The target is a bacterial UPF0033 domain-containing protein.

Target sequence: MAETVDARGLSCPQPVINAHKKMKETGSGTFEVLVDTATSRDNVTRMATREGWNAEVREEGEDILLVLKK

Starting antibody Fv, numbered sequentially along each chain: VH: EVQLQQSGAELARPGASVKLSCKASGYDFTSSYMQWVKQRPGQGLEWIGAIRADSGITRYIQNFKGKATLTADKSSSTAYMQLSSLASEDSAVYYCARMRRITGEPHEDYWGQGTSVTVSS VL: DIVMTQSPASLSMAIGEKVTIRCITSTDIGNSLNWYQQKPGEPPKLLISEASKLQPGVPSRFSSSGYGTDFVFTIENMLSEDVADYYCLQDYDIPRTFGGGTKLEIK

In silico complex, binder last:
Amino acid sequence: MAETVDARGLSCPQPVINAHKKMKETGSGTFEVLVDTATSRDNVTRMATREGWNAEVREEGEDILLVLKK
Amino acid sequence: EVQLQQSGAELARPGASVKLSCKASGYDFTSSYMQWVKQRPGQGLEWIGAIRADSGITRYIQNFKGKATLTADKSSSTAYMQLSSLASEDSAVYYCARMRRITGEPHEDYWGQGTSVTVSS
Amino acid sequence: DIVMTQSPASLSMAIGEKVTIRCITSTDIGNSLNWYQQKPGEPPKLLISEASKLQPGVPSRFSSSGYGTDFVFTIENMLSEDVADYYCLQDYDIPRTFGGGTKLEIK
Repeated sequence: MAETVDARGLSCPQPVINAHKKMKETGSGTFEVLVDTATSRDNVTRMATREGWNAEVREEGEDILLVLKK
Repeated sequence: EVQLQQSGAELARPGASVKLSCKASGYDFTSSYMQWVKQRPGQGLEWIGAIRADSGITRYIQNFKGKATLTADKSSSTAYMQLSSLASEDSAVYYCARMRRITGEPHEDYWGQGTSVTVSS
Repeated sequence: DIVMTQSPASLSMAIGEKVTIRCITSTDIGNSLNWYQQKPGEPPKLLISEASKLQPGVPSRFSSSGYGTDFVFTIENMLSEDVADYYCLQDYDIPRTFGGGTKLEIK
């Protein structure tokens, strides 16, 4: 099971910080980030792409799930 | 058949507090945000904040931190907003709303009927 | 906070005329811009989401376009039932913010 970083309810820049921290801990593989704003989706996605990770966006009710893979 | 039923009009003295309610039906209240909006007489709409009942996550616009406190009761599907230290500028109609954006689809957008708050000296 | 500058503040139009309302945002919000109609004594009603997508049941004489920071709302062939206040709302970031509104009246 992929691990999930729950960043819902957090203000900029905390969702990006938490996702980036997980990327450094993991190195490569697959993990998920859960956000609840369009700006968090876009900022995490942009950071992930810059770090060489692929990002897939899935909408789950009022949540936005980002699946990050490297 | 989504309905948001708001509590009745409030008349309050300066410095008092009031607690407004918004009872939801017709959707999954627990996993959804409830949003609150202020409208002063003859004025525009002002977003206050939002709460998600299952997690207790709250979001506020800066001007309402300390003024408004959002809570929710999952068992009764009811959201609450408490307004403290009331002043004349708090006299307004207050709406609760479900404003769910859905990428690529029609948004789910439902509003309560509004609650009038009047602060008088 | 994202500042929404809506214009004009008021507008008088004859039946059958074209209505144009603008909303300019202080930062790029992509297509995360919504248009609301509010009639006296009623809560706001969502007409258009994602800058251009009509909500179910909204007449096709309503439309909108734009992306980023500059958005335009249009009513073709104004009807008397279109007399209302109109607001833009961004839902790109928290806090969500409304434009100042446009009061639309019959000339």

Every structure and effect on binding here is a computed prediction, not a measurement.

## Heavy 57 and light 92

What happens with heavy isoleucine 57 to leucine and light tyrosine 92 to tryptophan? The isoleucine rests against the target's Arg8 and Gly9. The tyrosine lies against target Ala38, Thr39 and Asp42, hydrogen bonding to the last two.

The pair is predicted to impair binding severely, and no reliable pose emerges. Tryptophan lacks tyrosine's hydroxyl and leucine branches differently, so either could be responsible.

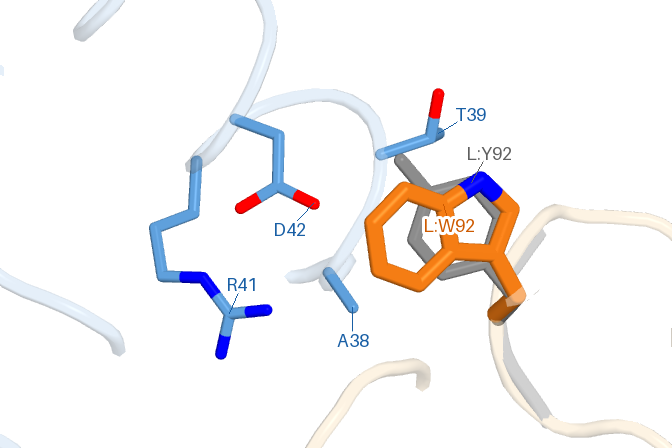
Light tyrosine 92 (gray) to tryptophan (orange), overlaid on the earlier pose, with target Ala38, Thr39, Arg41 and Asp42 (blue). These views use one predicted model apiece and draw its polar contacts as dashes; some don't hold up in repeat predictions, and the text doesn't count them.

## Heavy 59, light 92 and light 93

How does the design take heavy arginine 59 to histidine, light tyrosine 92 to histidine and light aspartate 93 to glutamine? The arginine touches target Gly9 and forms a salt bridge with Asp36, while both light residues meet target Thr39.

Together they are predicted to impair binding greatly, leaving the pose uncertain. The shorter histidines may not reach the old partners, but no edit is isolated.

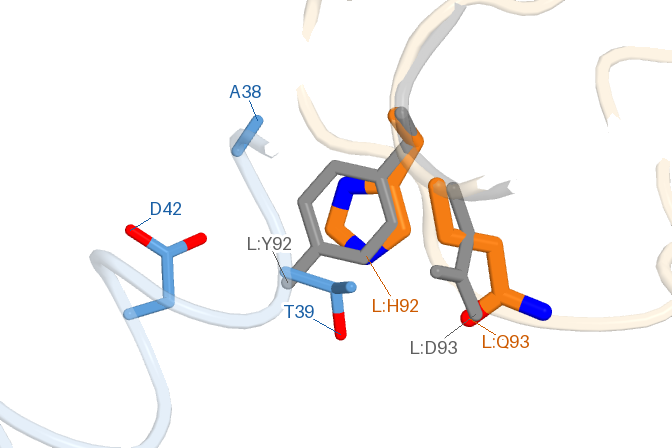
Light tyrosine 92 to histidine and aspartate 93 to glutamine, overlaid on the earlier pose, with target Ala38, Thr39 and Asp42.

## Heavy 33, 98 and 101

What about heavy tyrosine 33 to tryptophan, arginine 98 to serine and arginine 101 to glycine? The tyrosine hydrogen bonds to target Asp36 and Glu62. Heavy Arg98 pairs with that same glutamate, and heavy Arg101 sits near the target's like-charged Arg41.

The set is predicted to impair binding sharply, with no dependable pose. Any relief of repulsion may be outweighed by disruption around target Glu62.

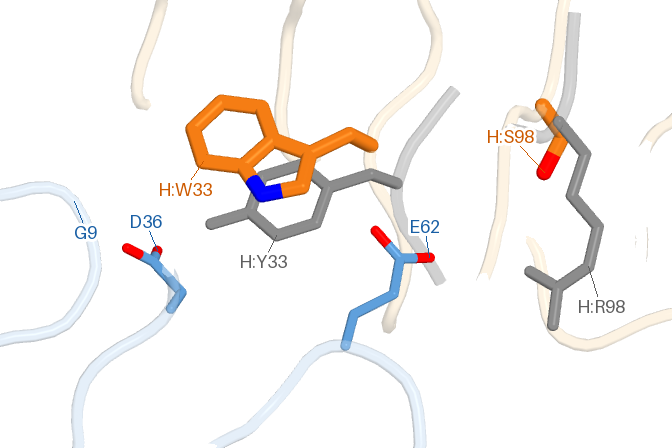
Heavy tyrosine 33 to tryptophan and arginine 98 to serine, with target Gly9, Asp36 and Glu62.

## Serine at heavy 103

Does heavy threonine 103 to serine matter? The threonine, in CDR-H3, hydrogen bonds to target Glu59 through both backbone and side chain.

Predicted binding is essentially unchanged, and the starting design remains the incumbent. Serine touches the glutamate without those bonds, suggesting that they contribute little.

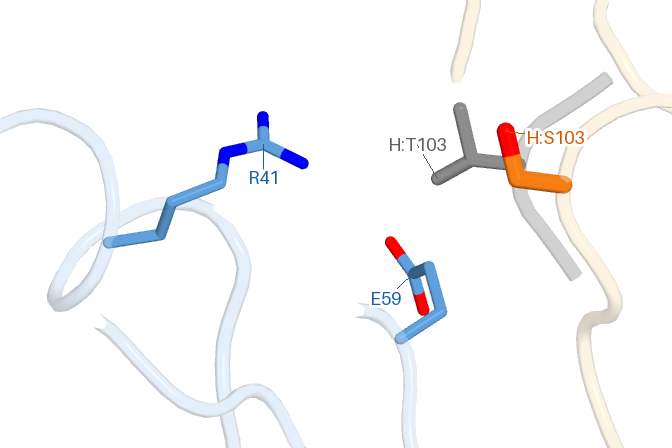
Heavy threonine 103 to serine, with target Arg41 and Glu59.

## Tyrosine at heavy 103

What does heavy threonine 103 to tyrosine do to the same contact with target Glu59?

It is predicted to impair binding. The tyrosine touches the glutamate without hydrogen bonding, but so does serine, making the ring's bulk the likelier problem.

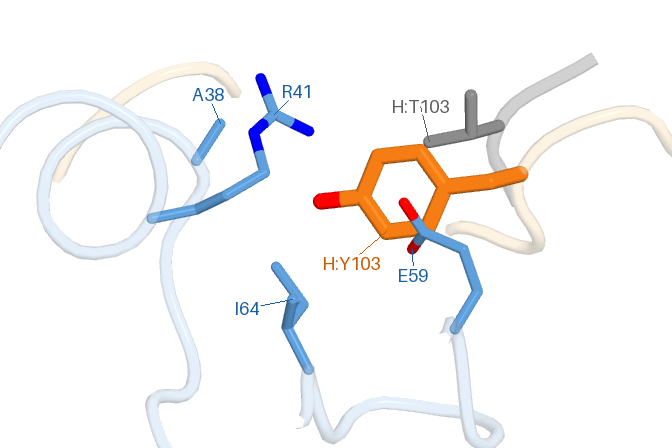
Heavy threonine 103 to tyrosine, with target Ala38, Arg41, Glu59 and Ile64.

## Heavy 52

Where does heavy arginine 52 to asparagine lead? This CDR-H2 arginine forms a salt bridge with target Asp63 but also lies near the positive target Arg8.

The edit is predicted to impair binding markedly, and the antibody finds no convincing placement. The salt bridge probably matters more than the repulsion, and short, neutral asparagine cannot replace it.

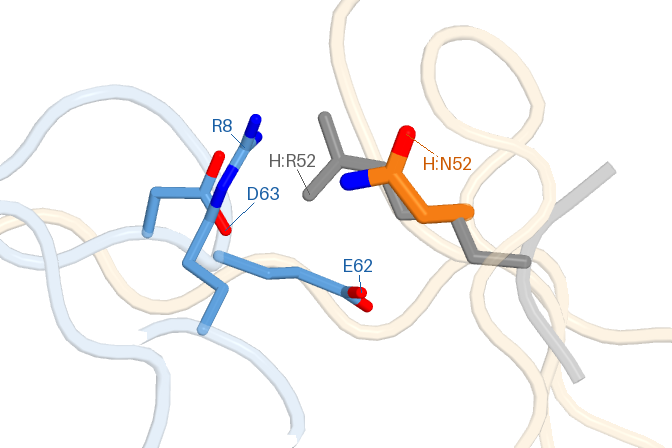
Heavy arginine 52 to asparagine, with target Arg8, Glu62 and Asp63.

## Heavy 30 and 107

What comes of heavy threonine 30 to alanine and histidine 107 to proline? Neither original residue consistently touches the target.

The pair is predicted to improve binding and becomes the incumbent. The new residues make no steady contact either, but CDR-H3 shifts its grip. Heavy Arg101 replaces heavy Arg100 against target Gly61 and Glu62, heavy Thr103 bonds to the backbone of target Glu59, and heavy Arg98 loses its salt bridge. Proline may restrain the loop, though the edits cannot be separated.

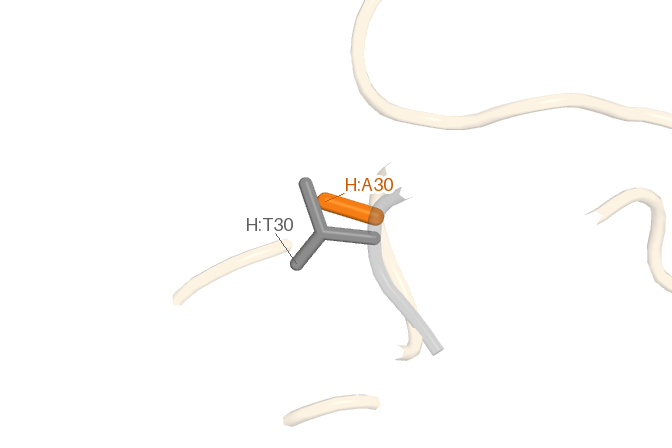
Heavy threonine 30 to alanine, with no target residue near enough to draw.

## Light 93

How does light aspartate 93 to lysine fare? The aspartate, in CDR-L3, rests against target Thr39.

This charge reversal is predicted to impair binding drastically, and the pose becomes unreliable. That neutral contact does not explain the loss, although a long, positive side chain may unsettle the loop.

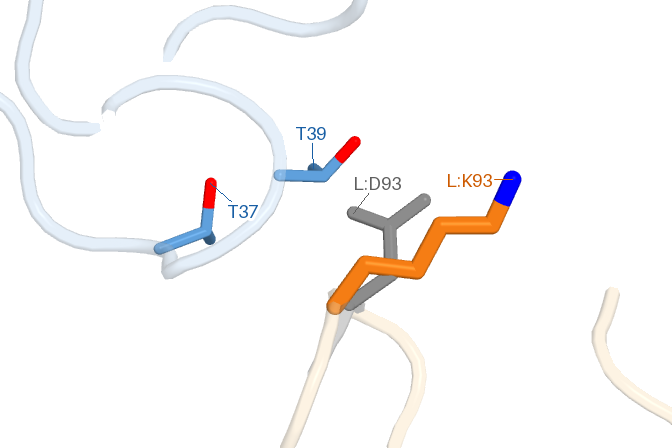
Light aspartate 93 to lysine, overlaid on the earlier pose, with target Thr37 and Thr39.

## Heavy 32, heavy 103 and light 92

What follows from heavy serine 32 to histidine, heavy threonine 103 to tyrosine and light tyrosine 92 to lysine? The serine grazes target Glu62, and the threonine bonds to the target backbone from Glu59 to Gly61. The tyrosine covers target Ala38, Thr39 and Asp42.

The combination is predicted to impair binding substantially, with no trustworthy pose. Tyrosine at heavy 103 was already unfavorable, and losing the light-chain ring may add to the cost.

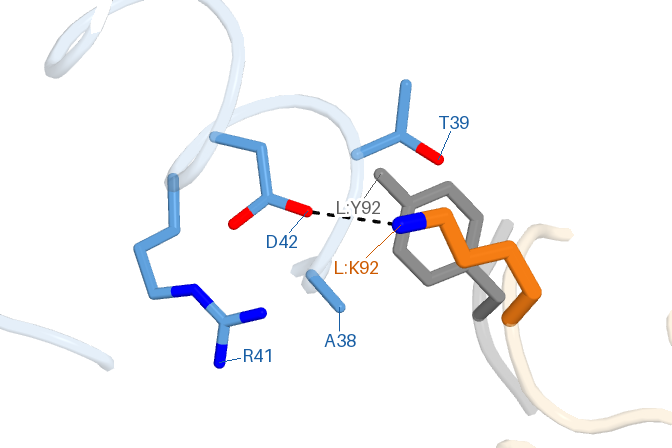
Light tyrosine 92 to lysine, with target Ala38, Thr39, Arg41 and Asp42.

## Glycine at heavy 57

What is the effect of heavy isoleucine 57 to glycine? The isoleucine sits against Arg8 and Gly9 in a target loop.

The edit is predicted to impair binding severely, and no clear pose remains. Glycine offers no side chain for packing and may also loosen CDR-H2.

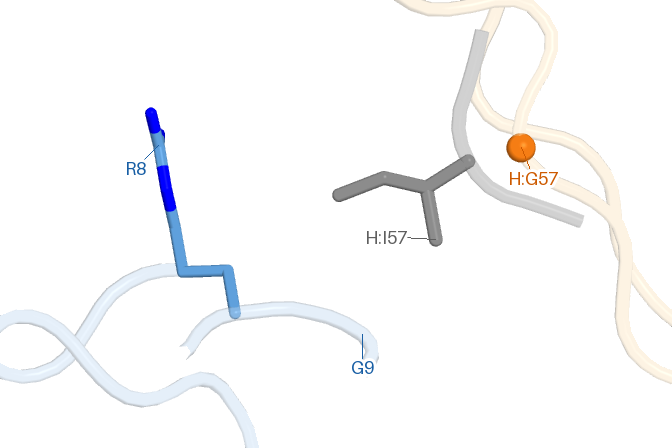
Heavy isoleucine 57 to glycine, with target Arg8 and Gly9.

## Valine at heavy 57

And heavy isoleucine 57 to valine, at the same contact with target Arg8 and Gly9?

This is predicted to impair binding, though less than glycine. One carbon shorter than isoleucine, valine keeps target Gly9 but loses Arg8, suggesting that reach matters here.

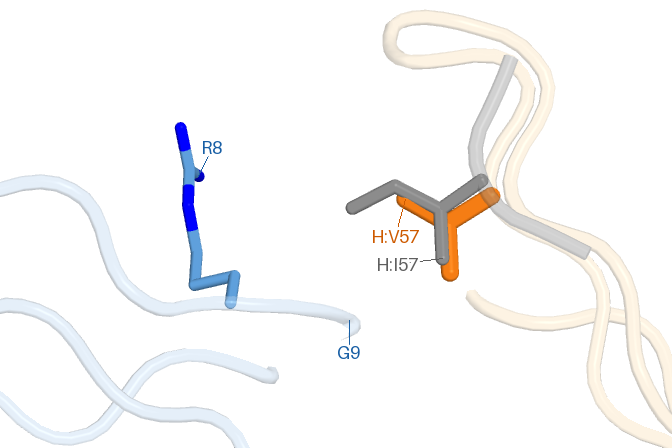
Heavy isoleucine 57 to valine, with target Arg8 and Gly9.

## Heavy 103 in the shifted loop

How does heavy threonine 103 to tyrosine behave alone, now that the threonine bonds to the backbone of target Glu59, Glu60 and Gly61?

Again it is predicted to impair binding. Only packing against target Glu59 remains, so the ring seems too large for either loop arrangement.

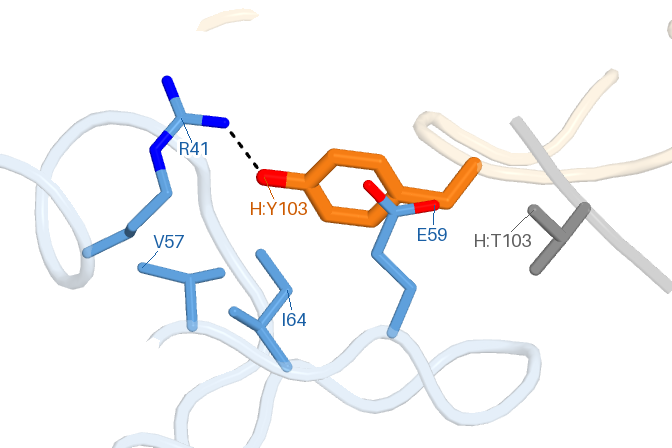
Heavy threonine 103 to tyrosine, the old binder overlaid on the new pose, with target Arg41, Val57, Glu59 and Ile64.

## Light 94

What does light isoleucine 94 to tyrosine bring? The isoleucine only brushes target Thr37.

The edit is predicted to improve binding greatly and joins the incumbent. Tyrosine packs against that threonine, its broad ring probably covering surface that isoleucine left open.

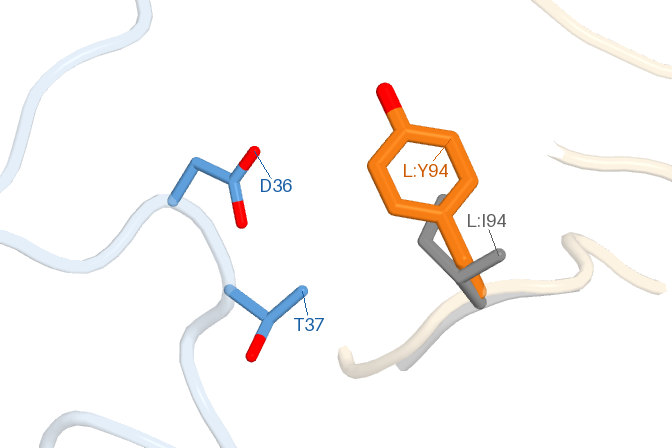
Light isoleucine 94 to tyrosine, with target Asp36 and Thr37.

## Heavy 30 and light 94

What if heavy alanine 30 to threonine and light tyrosine 94 to isoleucine restore two starting residues? The alanine has no steady partner, while the tyrosine lies against target Thr37.

The reversal is predicted to impair binding sharply, so the incumbent stays. Heavy Thr30 makes no lasting contact, and light Ile94 still meets target Thr37. Given the previous trial, the missing ring is the likelier cause.

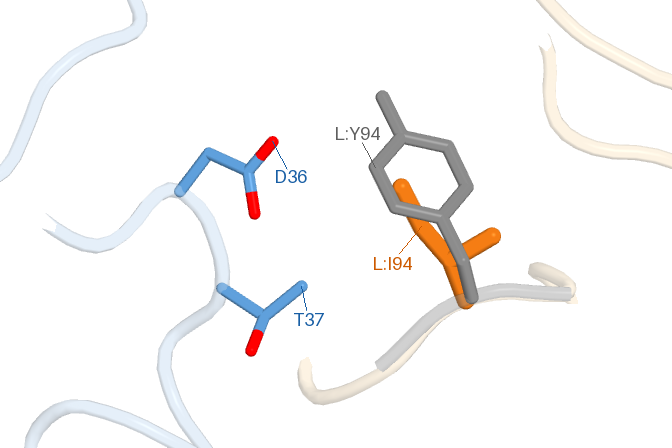
Light tyrosine 94 to isoleucine, with target Asp36 and Thr37.

## Heavy 33

What changes with heavy tyrosine 33 to serine? This CDR-H1 tyrosine hydrogen bonds to target Asp36, lies against Glu62 and bonds to it through its own backbone.

Serine is predicted to impair binding. It keeps the backbone bond and adds another to target Glu62, but loses the packing and the link to Asp36. Heavy Arg101 also leaves target Gly61. Tyrosine's length probably lets it engage both acidic residues.

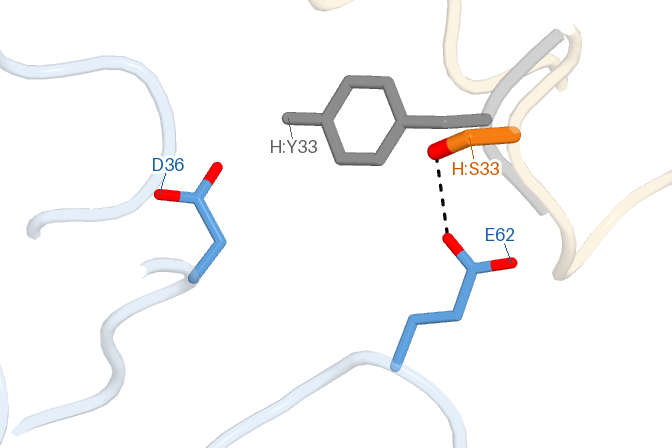
Heavy tyrosine 33 to serine, with target Asp36 and Glu62.

## Heavy 55, 59 and 102

What results from heavy serine 55 to proline, arginine 59 to tryptophan and isoleucine 102 to leucine? The serine has no steady contact, the arginine touches target Gly9 and pairs with Asp36, and the isoleucine grazes target Glu59.

The trio is predicted to improve binding and is carried forward. The tryptophan spreads across target Gly9, Leu10, Ser11, Asp36 and Thr37, trading the salt bridge for a hydrogen bond to Asp36. The proline meets target Arg8, the leucine still only skims target Glu59, and heavy Arg52 gains contact with target Glu62. Broader packing plausibly helps, but no single edit can take the credit.

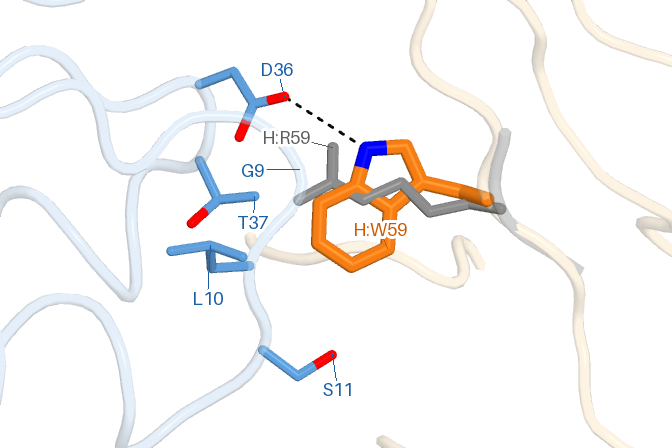
Heavy arginine 59 to tryptophan, with target Gly9, Leu10, Ser11, Asp36 and Thr37.

## What this target wants

That last incumbent is the best design, predicted to improve binding greatly over the start: VH: EVQLQQSGAELARPGASVKLSCKASGYDFASSYMQWVKQRPGQGLEWIGAIRADPGITWYIQNFKGKATLTADKSSSTAYMQLSSLASEDSAVYYCARMRRLTGEPPEDYWGQGTSVTVSS VL: DIVMTQSPASLSMAIGEKVTIRCITSTDIGNSLNWYQQKPGEPPKLLISEASKLQPGVPSRFSSSGYGTDFVFTIENMLSEDVADYYCLQDYDYPRTFGGGTKLEIK

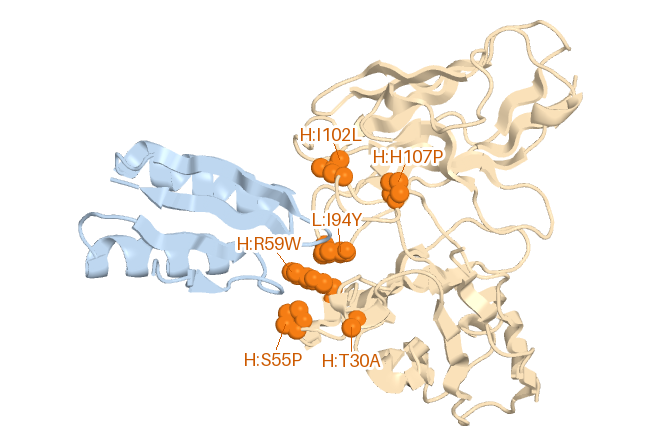
The final complex, target pale blue and binder pale orange, with side chains that differ from the start as orange spheres.

The predictions favor aromatic coverage of the target from Asp36 to Asp42: tyrosine at light 94 against Thr37 and at heavy 33 between Asp36 and Glu62. Light Tyr92 holds the adjoining helix, though it was only ever replaced alongside other edits.

The target's Arg8 to Ser11 loop appears to suit isoleucine at heavy 57, with heavy Pro55 and Trp59 supported as part of a group. Its acidic Glu59 to Asp63 stretch favors arginine at heavy 52 and a small hydroxyl side chain at heavy 103. Heavy Arg101 packs there once heavy Ala30 and Pro107 are in place.

The predictions argue against shrinking heavy 33 or 57, replacing heavy Arg52 with asparagine, putting tyrosine at heavy 103, or placing lysine at light 93.